Client: The target is 6-carboxy-5,6,7,8-tetrahydropterin synthase from Macrococcus: MTKFTDITAPQNFKIYDSCPLLKLKFEFNAHCRIFFTVDKYKDLSHHHYAFYLTVSSPINHMGLGVDFFEVEKIYTTYLAPKLNDQLLNHTLPEMNMTAENIAYWLWQQFEQYLPSDVDIETLELFEAPTHSVILNRQIMNE

My starting minibinder is: SEELRKIADELKKQIRDNYEGEEAIKLIKLAKKLFKNEKLFKEFIKNSKDFDDLFKKVVKYLKEKI

Co-folded model of the target and the binder:
Amino acid sequence: MTKFTDITAPQNFKIYDSCPLLKLKFEFNAHCRIFFTVDKYKDLSHHHYAFYLTVSSPINHMGLGVDFFEVEKIYTTYLAPKLNDQLLNHTLPEMNMTAENIAYWLWQQFEQYLPSDVDIETLELFEAPTHSVILNRQIMNE
Amino acid sequence: SEELRKIADELKKQIRDNYEGEEAIKLIKLAKKLFKNEKLFKEFIKNSKDFDDLFKKVVKYLKEKI
Repeated sequence: MTKFTDITAPQNFKIYDSCPLLKLKFEFNAHCRIFFTVDKYKDLSHHHYAFYLTVSSPINHMGLGVDFFEVEKIYTTYLAPKLNDQLLNHTLPEMNMTAENIAYWLWQQFEQYLPSDVDIETLELFEAPTHSVILNRQIMNE
Repeated sequence: SEELRKIADELKKQIRDNYEGEEAIKLIKLAKKLFKNEKLFKEFIKNSKDFDDLFKKVVKYLKEKI
């Protein structure tokens, strides 16, 4: 059994000033109608999505960046109710439910709720295991 | 600085609370650019009587950039 004895607080909690990148994975299943033309479409039911959010975060005086649980709480509080088991055509803005548009929406939602000193670097959305849409700061003009 | 970050976070929250949809997106994007211009951001803070005055002035400035 590991005993946590003979441990004192360090003299220096922080050992560098640069902003590390932090990466989180999120998953959801949803339904959507995707249009190829005004009259041609396909319906996806129980479709699996996965996305990775990479952020840059300053390190505070304790050596801590943004709390992963705070970022996860943003997702569960503000995004997941519009995504999990939802018909995206009803819960998301008026747009075609393409991976490109869904990724853009995800980026904008996190941008609204993340702390102001946390920057999104990339968002990568997988609508299938074999391919993804990647957004970054240059693409988003940020 | 931590004080600038706290003010920026509160301004961002007020934008979310008072605006919706594409307008909120545009305002938040422009606000983030303002927060990174610390000299200009400090000028807004210095020239404002209180937070409500700051918010009004910042939003007016951001809307002019749309």

How does it sit?

Consultant: All structures and binding outcomes here are computer predictions, not laboratory measurements. The binder has 66 residues, so any residue numbered above 100 is the target's.

Two binder helices meet a target helix and the loop after it. On the first, Arg5 forms a salt bridge with Asp117, and Asp9 hydrogen-bonds to Ser116. Lys12 bonds to the backbone of Glu111 and Leu114, while Arg16 bonds to that of Gln112 and lies against Tyr113.

On the second, Ile25, Ile28 and Phe35 touch Gln108, Gln112 and Ser116, respectively. Lys29 reaches the Met140 backbone, Lys32 pairs with Glu111 and Asp119, and Lys36 also pairs with Asp119.

Client: What does Lys12His+Lys29Ile do in the first round?

Consultant: Predicted affinity falls, so the starting design remains the parent, the design we build on. The variant has no reliable placement. Both lysines donated hydrogen bonds to the target backbone, which histidine may be too short to reach and isoleucine's side chain cannot make.

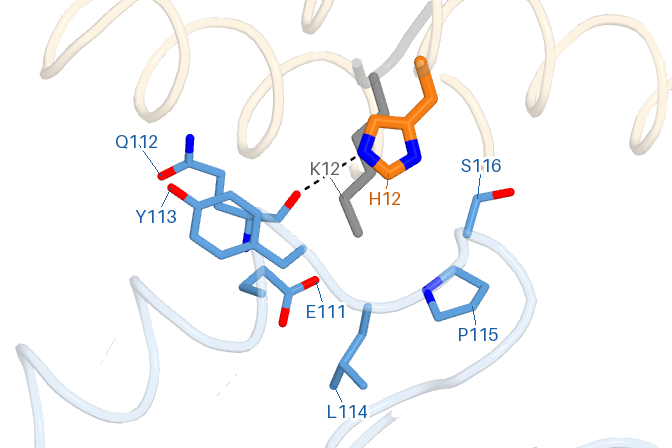
Lys12His near target Glu111, Gln112 and Leu114, with the old side chain gray, the new one orange and target residues blue. Throughout, dashed lines are the polar contacts of just the one model drawn; a bond that most other predictions lack is treated as absent in the text.

Client: And Arg16Lys+Lys36Asn?

Consultant: It underperforms badly in silico, and its position is uncertain. Lysine keeps arginine's charge but not its broad hydrogen-bonding tip, and asparagine cannot form the Asp119 salt bridge. Either loss could matter.

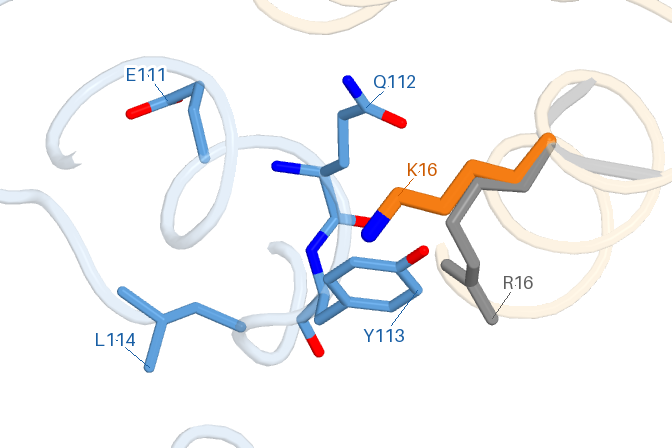
Arg16Lys, overlaid on the parent's pose, near target Gln112 and Tyr113.

Client: What about Arg5Thr+Arg16Lys?

Consultant: The pair is computed to be unfavorable. Its contacts are unclear, but threonine lacks the charge that paired Arg5 with Asp117. Lys16 features in both this setback and the previous one, though never alone.

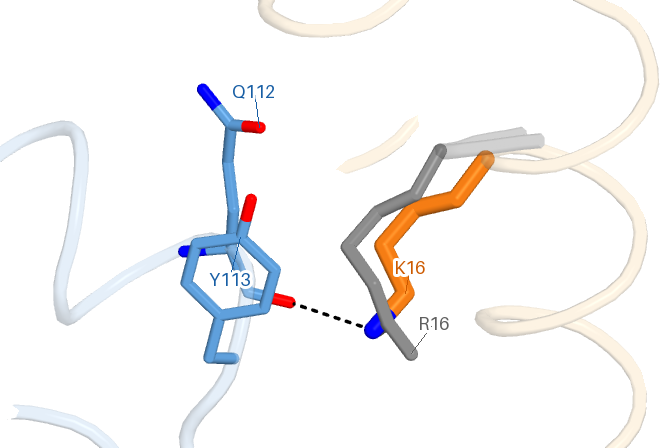
Arg16Lys beside target Gln112 and Tyr113.

Client: How does Lys29Arg+Lys36Asn fare?

Consultant: It underperforms in silico, with no dependable pose to inspect. Position 36 again gives up its charge beside Asp119, and bulkier arginine may fit less well by Met140 and Asn141.

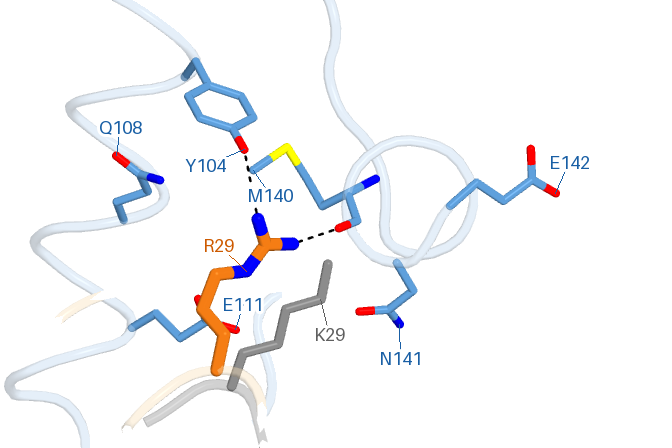
Lys29Arg near target Met140, Asn141 and Glu142.

Client: What happens with Ile28Ser+Phe35Tyr?

Consultant: Predicted affinity rises, and this becomes the parent. Where Ile28 rested against Gln112, serine hydrogen-bonds to it, which plausibly suits that polar amide. Tyr35 keeps a ring against Ser116. The credit cannot be divided between them.

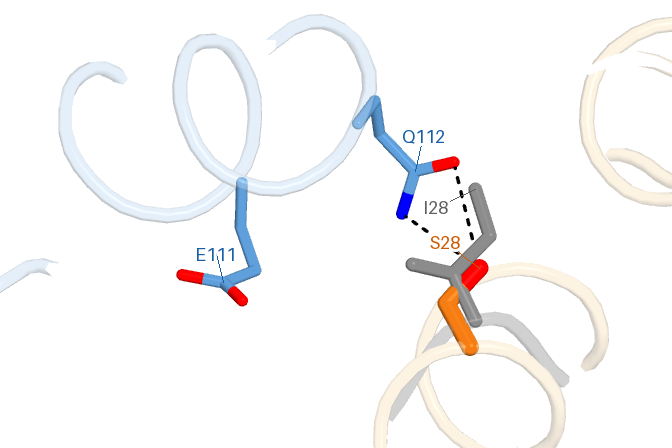
Ile28Ser beside target Glu111 and Gln112.

Client: And Asp9His+Lys32Asn?

Consultant: That combination is computed to be unfavorable, and the binder cannot be placed with confidence. Lys32 joined two acidic side chains and the Val118 backbone, a job that short, neutral asparagine probably cannot do. Histidine may also disturb the bonds Asp9 made to Ser116.

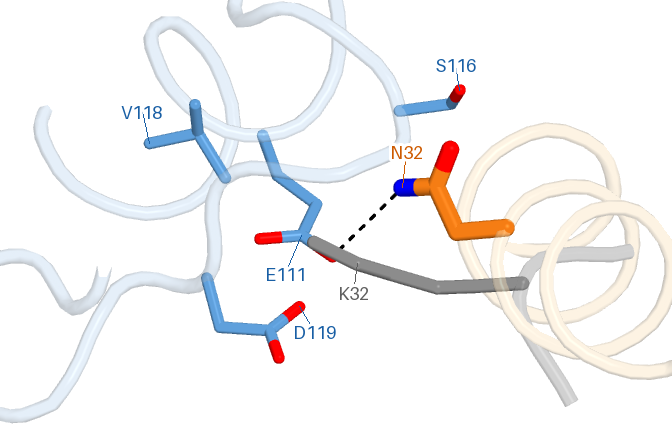
Lys32Asn near target Glu111, Val118 and Asp119.

Client: What about Asp9Glu alone?

Consultant: Predicted affinity falls. Glutamate keeps the Ser116 bonds and touches Pro115, but its extra length brings negative charge near Asp117. That repulsion may be the cost, along with Arg16 losing its packing against Gln112.

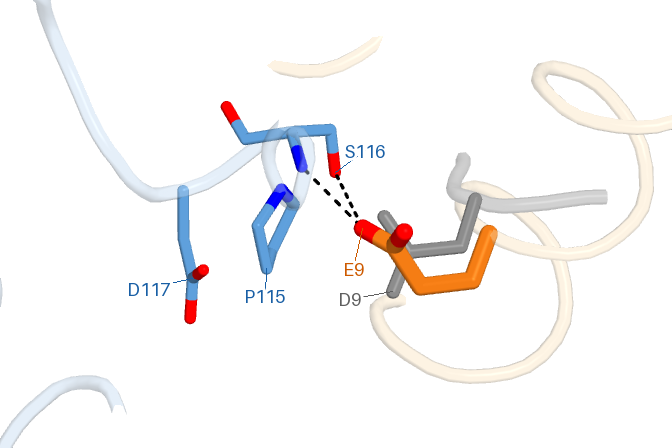
Asp9Glu beside target Pro115, Ser116 and Asp117.

Client: How does Lys12Met+Arg16Asp do?

Consultant: It is computed to be strongly unfavorable, with no trustworthy pose. Both original residues offered positive charge to backbone carbonyls at the end of a target helix. Methionine cannot donate those hydrogen bonds, and aspartate is probably repelled there.

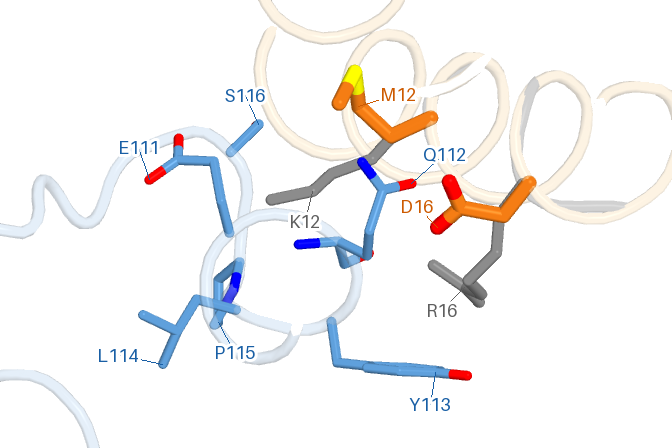
Lys12Met+Arg16Asp, overlaid on the parent's pose, near target Glu111, Gln112, Tyr113 and Leu114.

Client: And Arg16Gln by itself?

Consultant: Predicted affinity falls sharply, showing that position 16 matters on its own. The new contacts are uncertain, but shorter, uncharged glutamine apparently cannot reproduce arginine's hold on Gln112 and Tyr113.

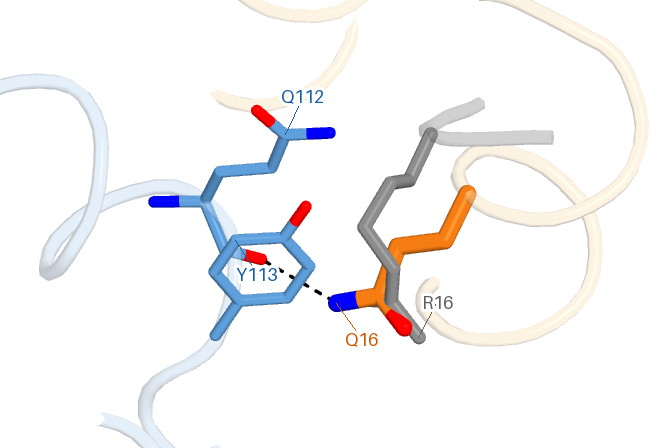
Arg16Gln beside target Gln112 and Tyr113.

Client: What does Ile25Tyr do?

Consultant: It outperforms the parent by a wide margin in silico and is carried forward. Isoleucine touched only Gln108, whereas tyrosine spreads across Trp107, Gln108 and Glu111 and hydrogen-bonds to Glu142. Elsewhere, Lys12 gains a salt bridge with Glu111, Glu22 bonds to Tyr104 and Gln108, and Ser28 loses its Gln112 bond. The larger ring may seat the whole helix better.

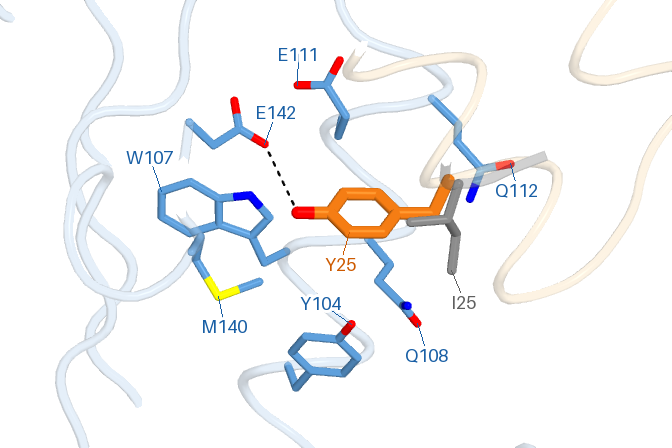
Ile25Tyr among target Trp107, Gln108, Glu111 and Glu142.

Client: And Tyr25Val+Ser28Thr?

Consultant: Predicted affinity is about level, so the parent stays. Valine reaches only Gln108, and threonine leans on Gln112 where the parent's serine bonds to Glu111. The Glu22 bonds and Lys12 salt bridge go too. The contacts don't explain why so little is lost, though threonine might compensate.

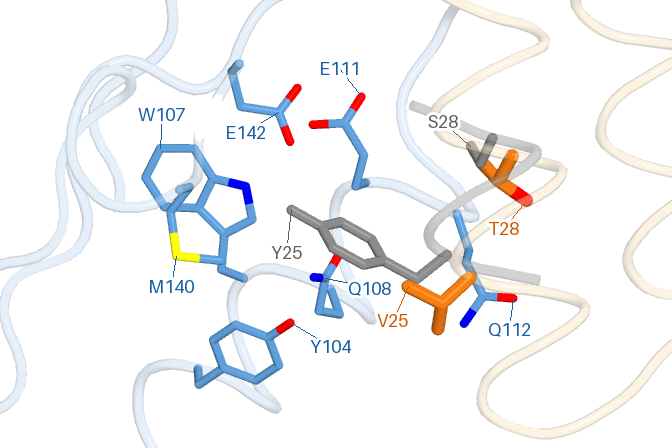
Tyr25Val+Ser28Thr near target Trp107, Gln108, Glu111 and Gln112.

Client: What about Arg16Tyr+Tyr25Leu?

Consultant: It roughly matches the parent in silico and is not kept. Tyr16 retains only packing against Gln112, and Leu25 only against Gln108. Lys12, however, trades its salt bridge for a bond to the Gln112 backbone, perhaps covering for arginine, and Tyr35 gains contact with Asp117.

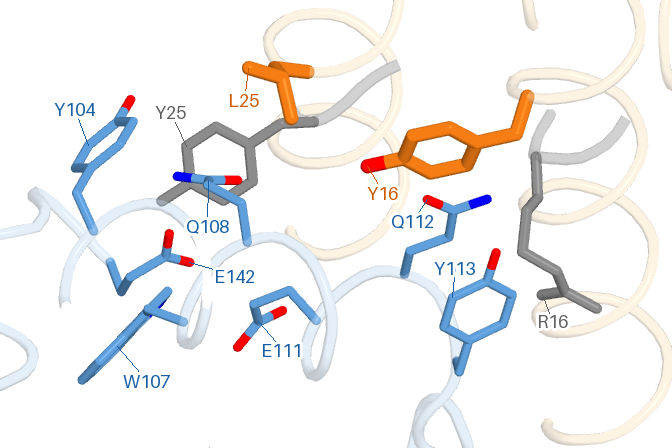
Arg16Tyr+Tyr25Leu near target Trp107, Gln108, Gln112 and Tyr113.

Client: How does Arg16Ile+Tyr25Val fare?

Consultant: Predicted affinity falls steeply, and no clear pose emerges. Since Val25 was tolerated alongside Thr28, suspicion rests on Ile16, whose side chain cannot bond to Gln112, but this round doesn't isolate it.

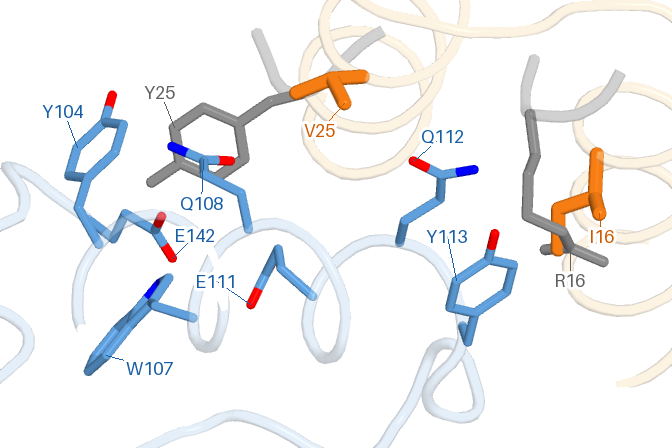
Arg16Ile+Tyr25Val near target Gln108, Gln112 and Tyr113.

Client: And Arg16Met?

Consultant: The change is computed to be highly unfavorable. Methionine still lies against Gln112 and Tyr113 but lacks the charge and backbone bond, so packing alone seems insufficient. The Lys12 salt bridge and Ser28 bonds to Glu111 also vanish. Lys12 picks up the Gln112 backbone here too, so that bond cannot by itself explain the tolerance of Tyr16.

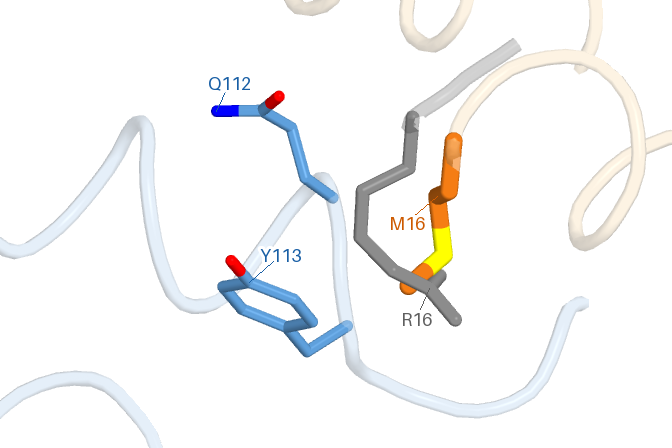
Arg16Met beside target Gln112 and Tyr113.

Client: What happens with Ala8Ser+Asn18Thr?

Consultant: It outperforms in silico and becomes the parent. Ala8 only grazed Ser116, while serine hydrogen-bonds to it. Position 18 has no lasting target contact either way, making Ser8 the likelier contributor, though that is unproven. Lys29 also gains a bond to the Asn141 backbone, while losses include Tyr25's bond to Glu142 and the Lys12 salt bridge.

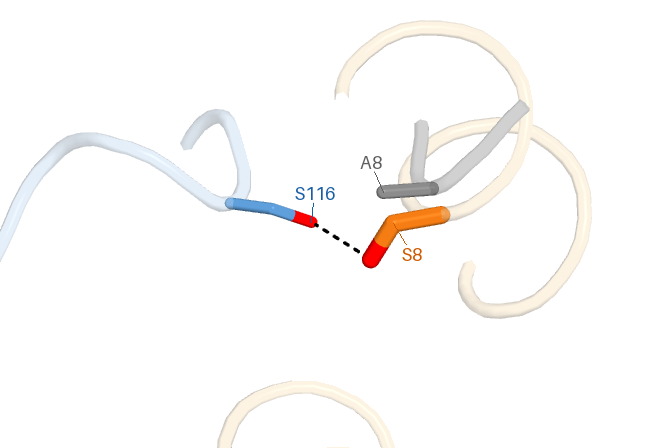
Ala8Ser beside target Ser116.

Client: And Arg5Lys+Arg16Ile?

Consultant: It underperforms heavily in silico. Lys5 preserves the Asp117 salt bridge, whereas Ile16 touches Gln112 and Tyr113 without the backbone bond. The resemblance to methionine points to position 16, although Lys5 may share the cost.

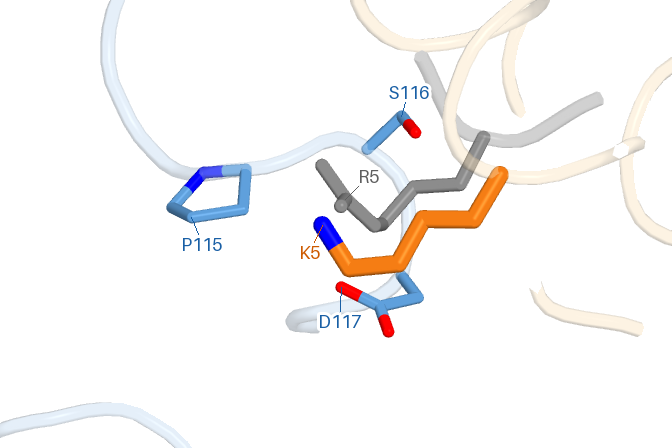
Arg5Lys near target Pro115, Ser116 and Asp117.

Client: Which design comes out best overall?

Consultant: The one carrying Ala8Ser+Asn18Thr+Ile25Tyr+Ile28Ser+Phe35Tyr, with a confidently modelled interface and predicted affinity far above the start: SEELRKISDELKKQIRDTYEGEEAYKLSKLAKKLYKNEKLFKEFIKNSKDFDDLFKKVVKYLKEKI

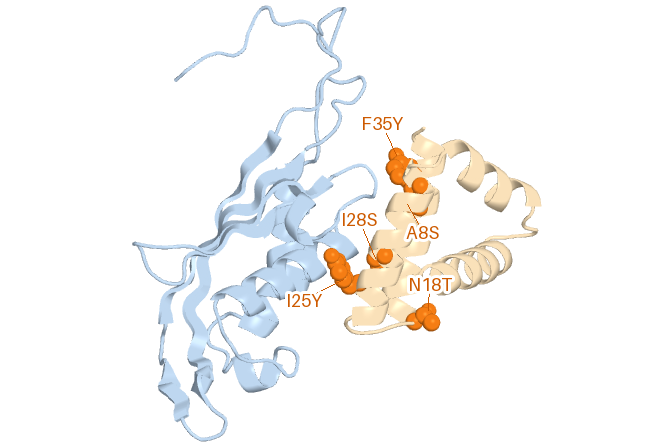
The final complex, with the target pale blue, the binder pale orange and side chains that differ from the start as orange spheres.

Client: So what does this target want from a binder?

Consultant: The predictions favor long, positive hydrogen-bond donors facing the backbone from Glu111 to Leu114: Lys12 and especially Arg16. They also favor keeping Arg5, Lys32 and Lys36 opposite the acidic residues, and Lys29 by Met140, though the evidence for these and Lys12 comes only from paired changes.

Tyrosine at 25, against Trp107 and Gln108, gives the clearest computed gain, although smaller hydrophobic residues hold level in some combinations. Small polar residues appear to suit positions 8 and 28, with short Asp9 and an aromatic ring at 35 flanking Ser116.

Avoid extending negative charge toward Asp117, stripping the interface of positive charges, or putting glutamine or methionine at 16. Variants with lysine, aspartate or isoleucine there also lose predicted affinity; only tyrosine, paired with Leu25, breaks even.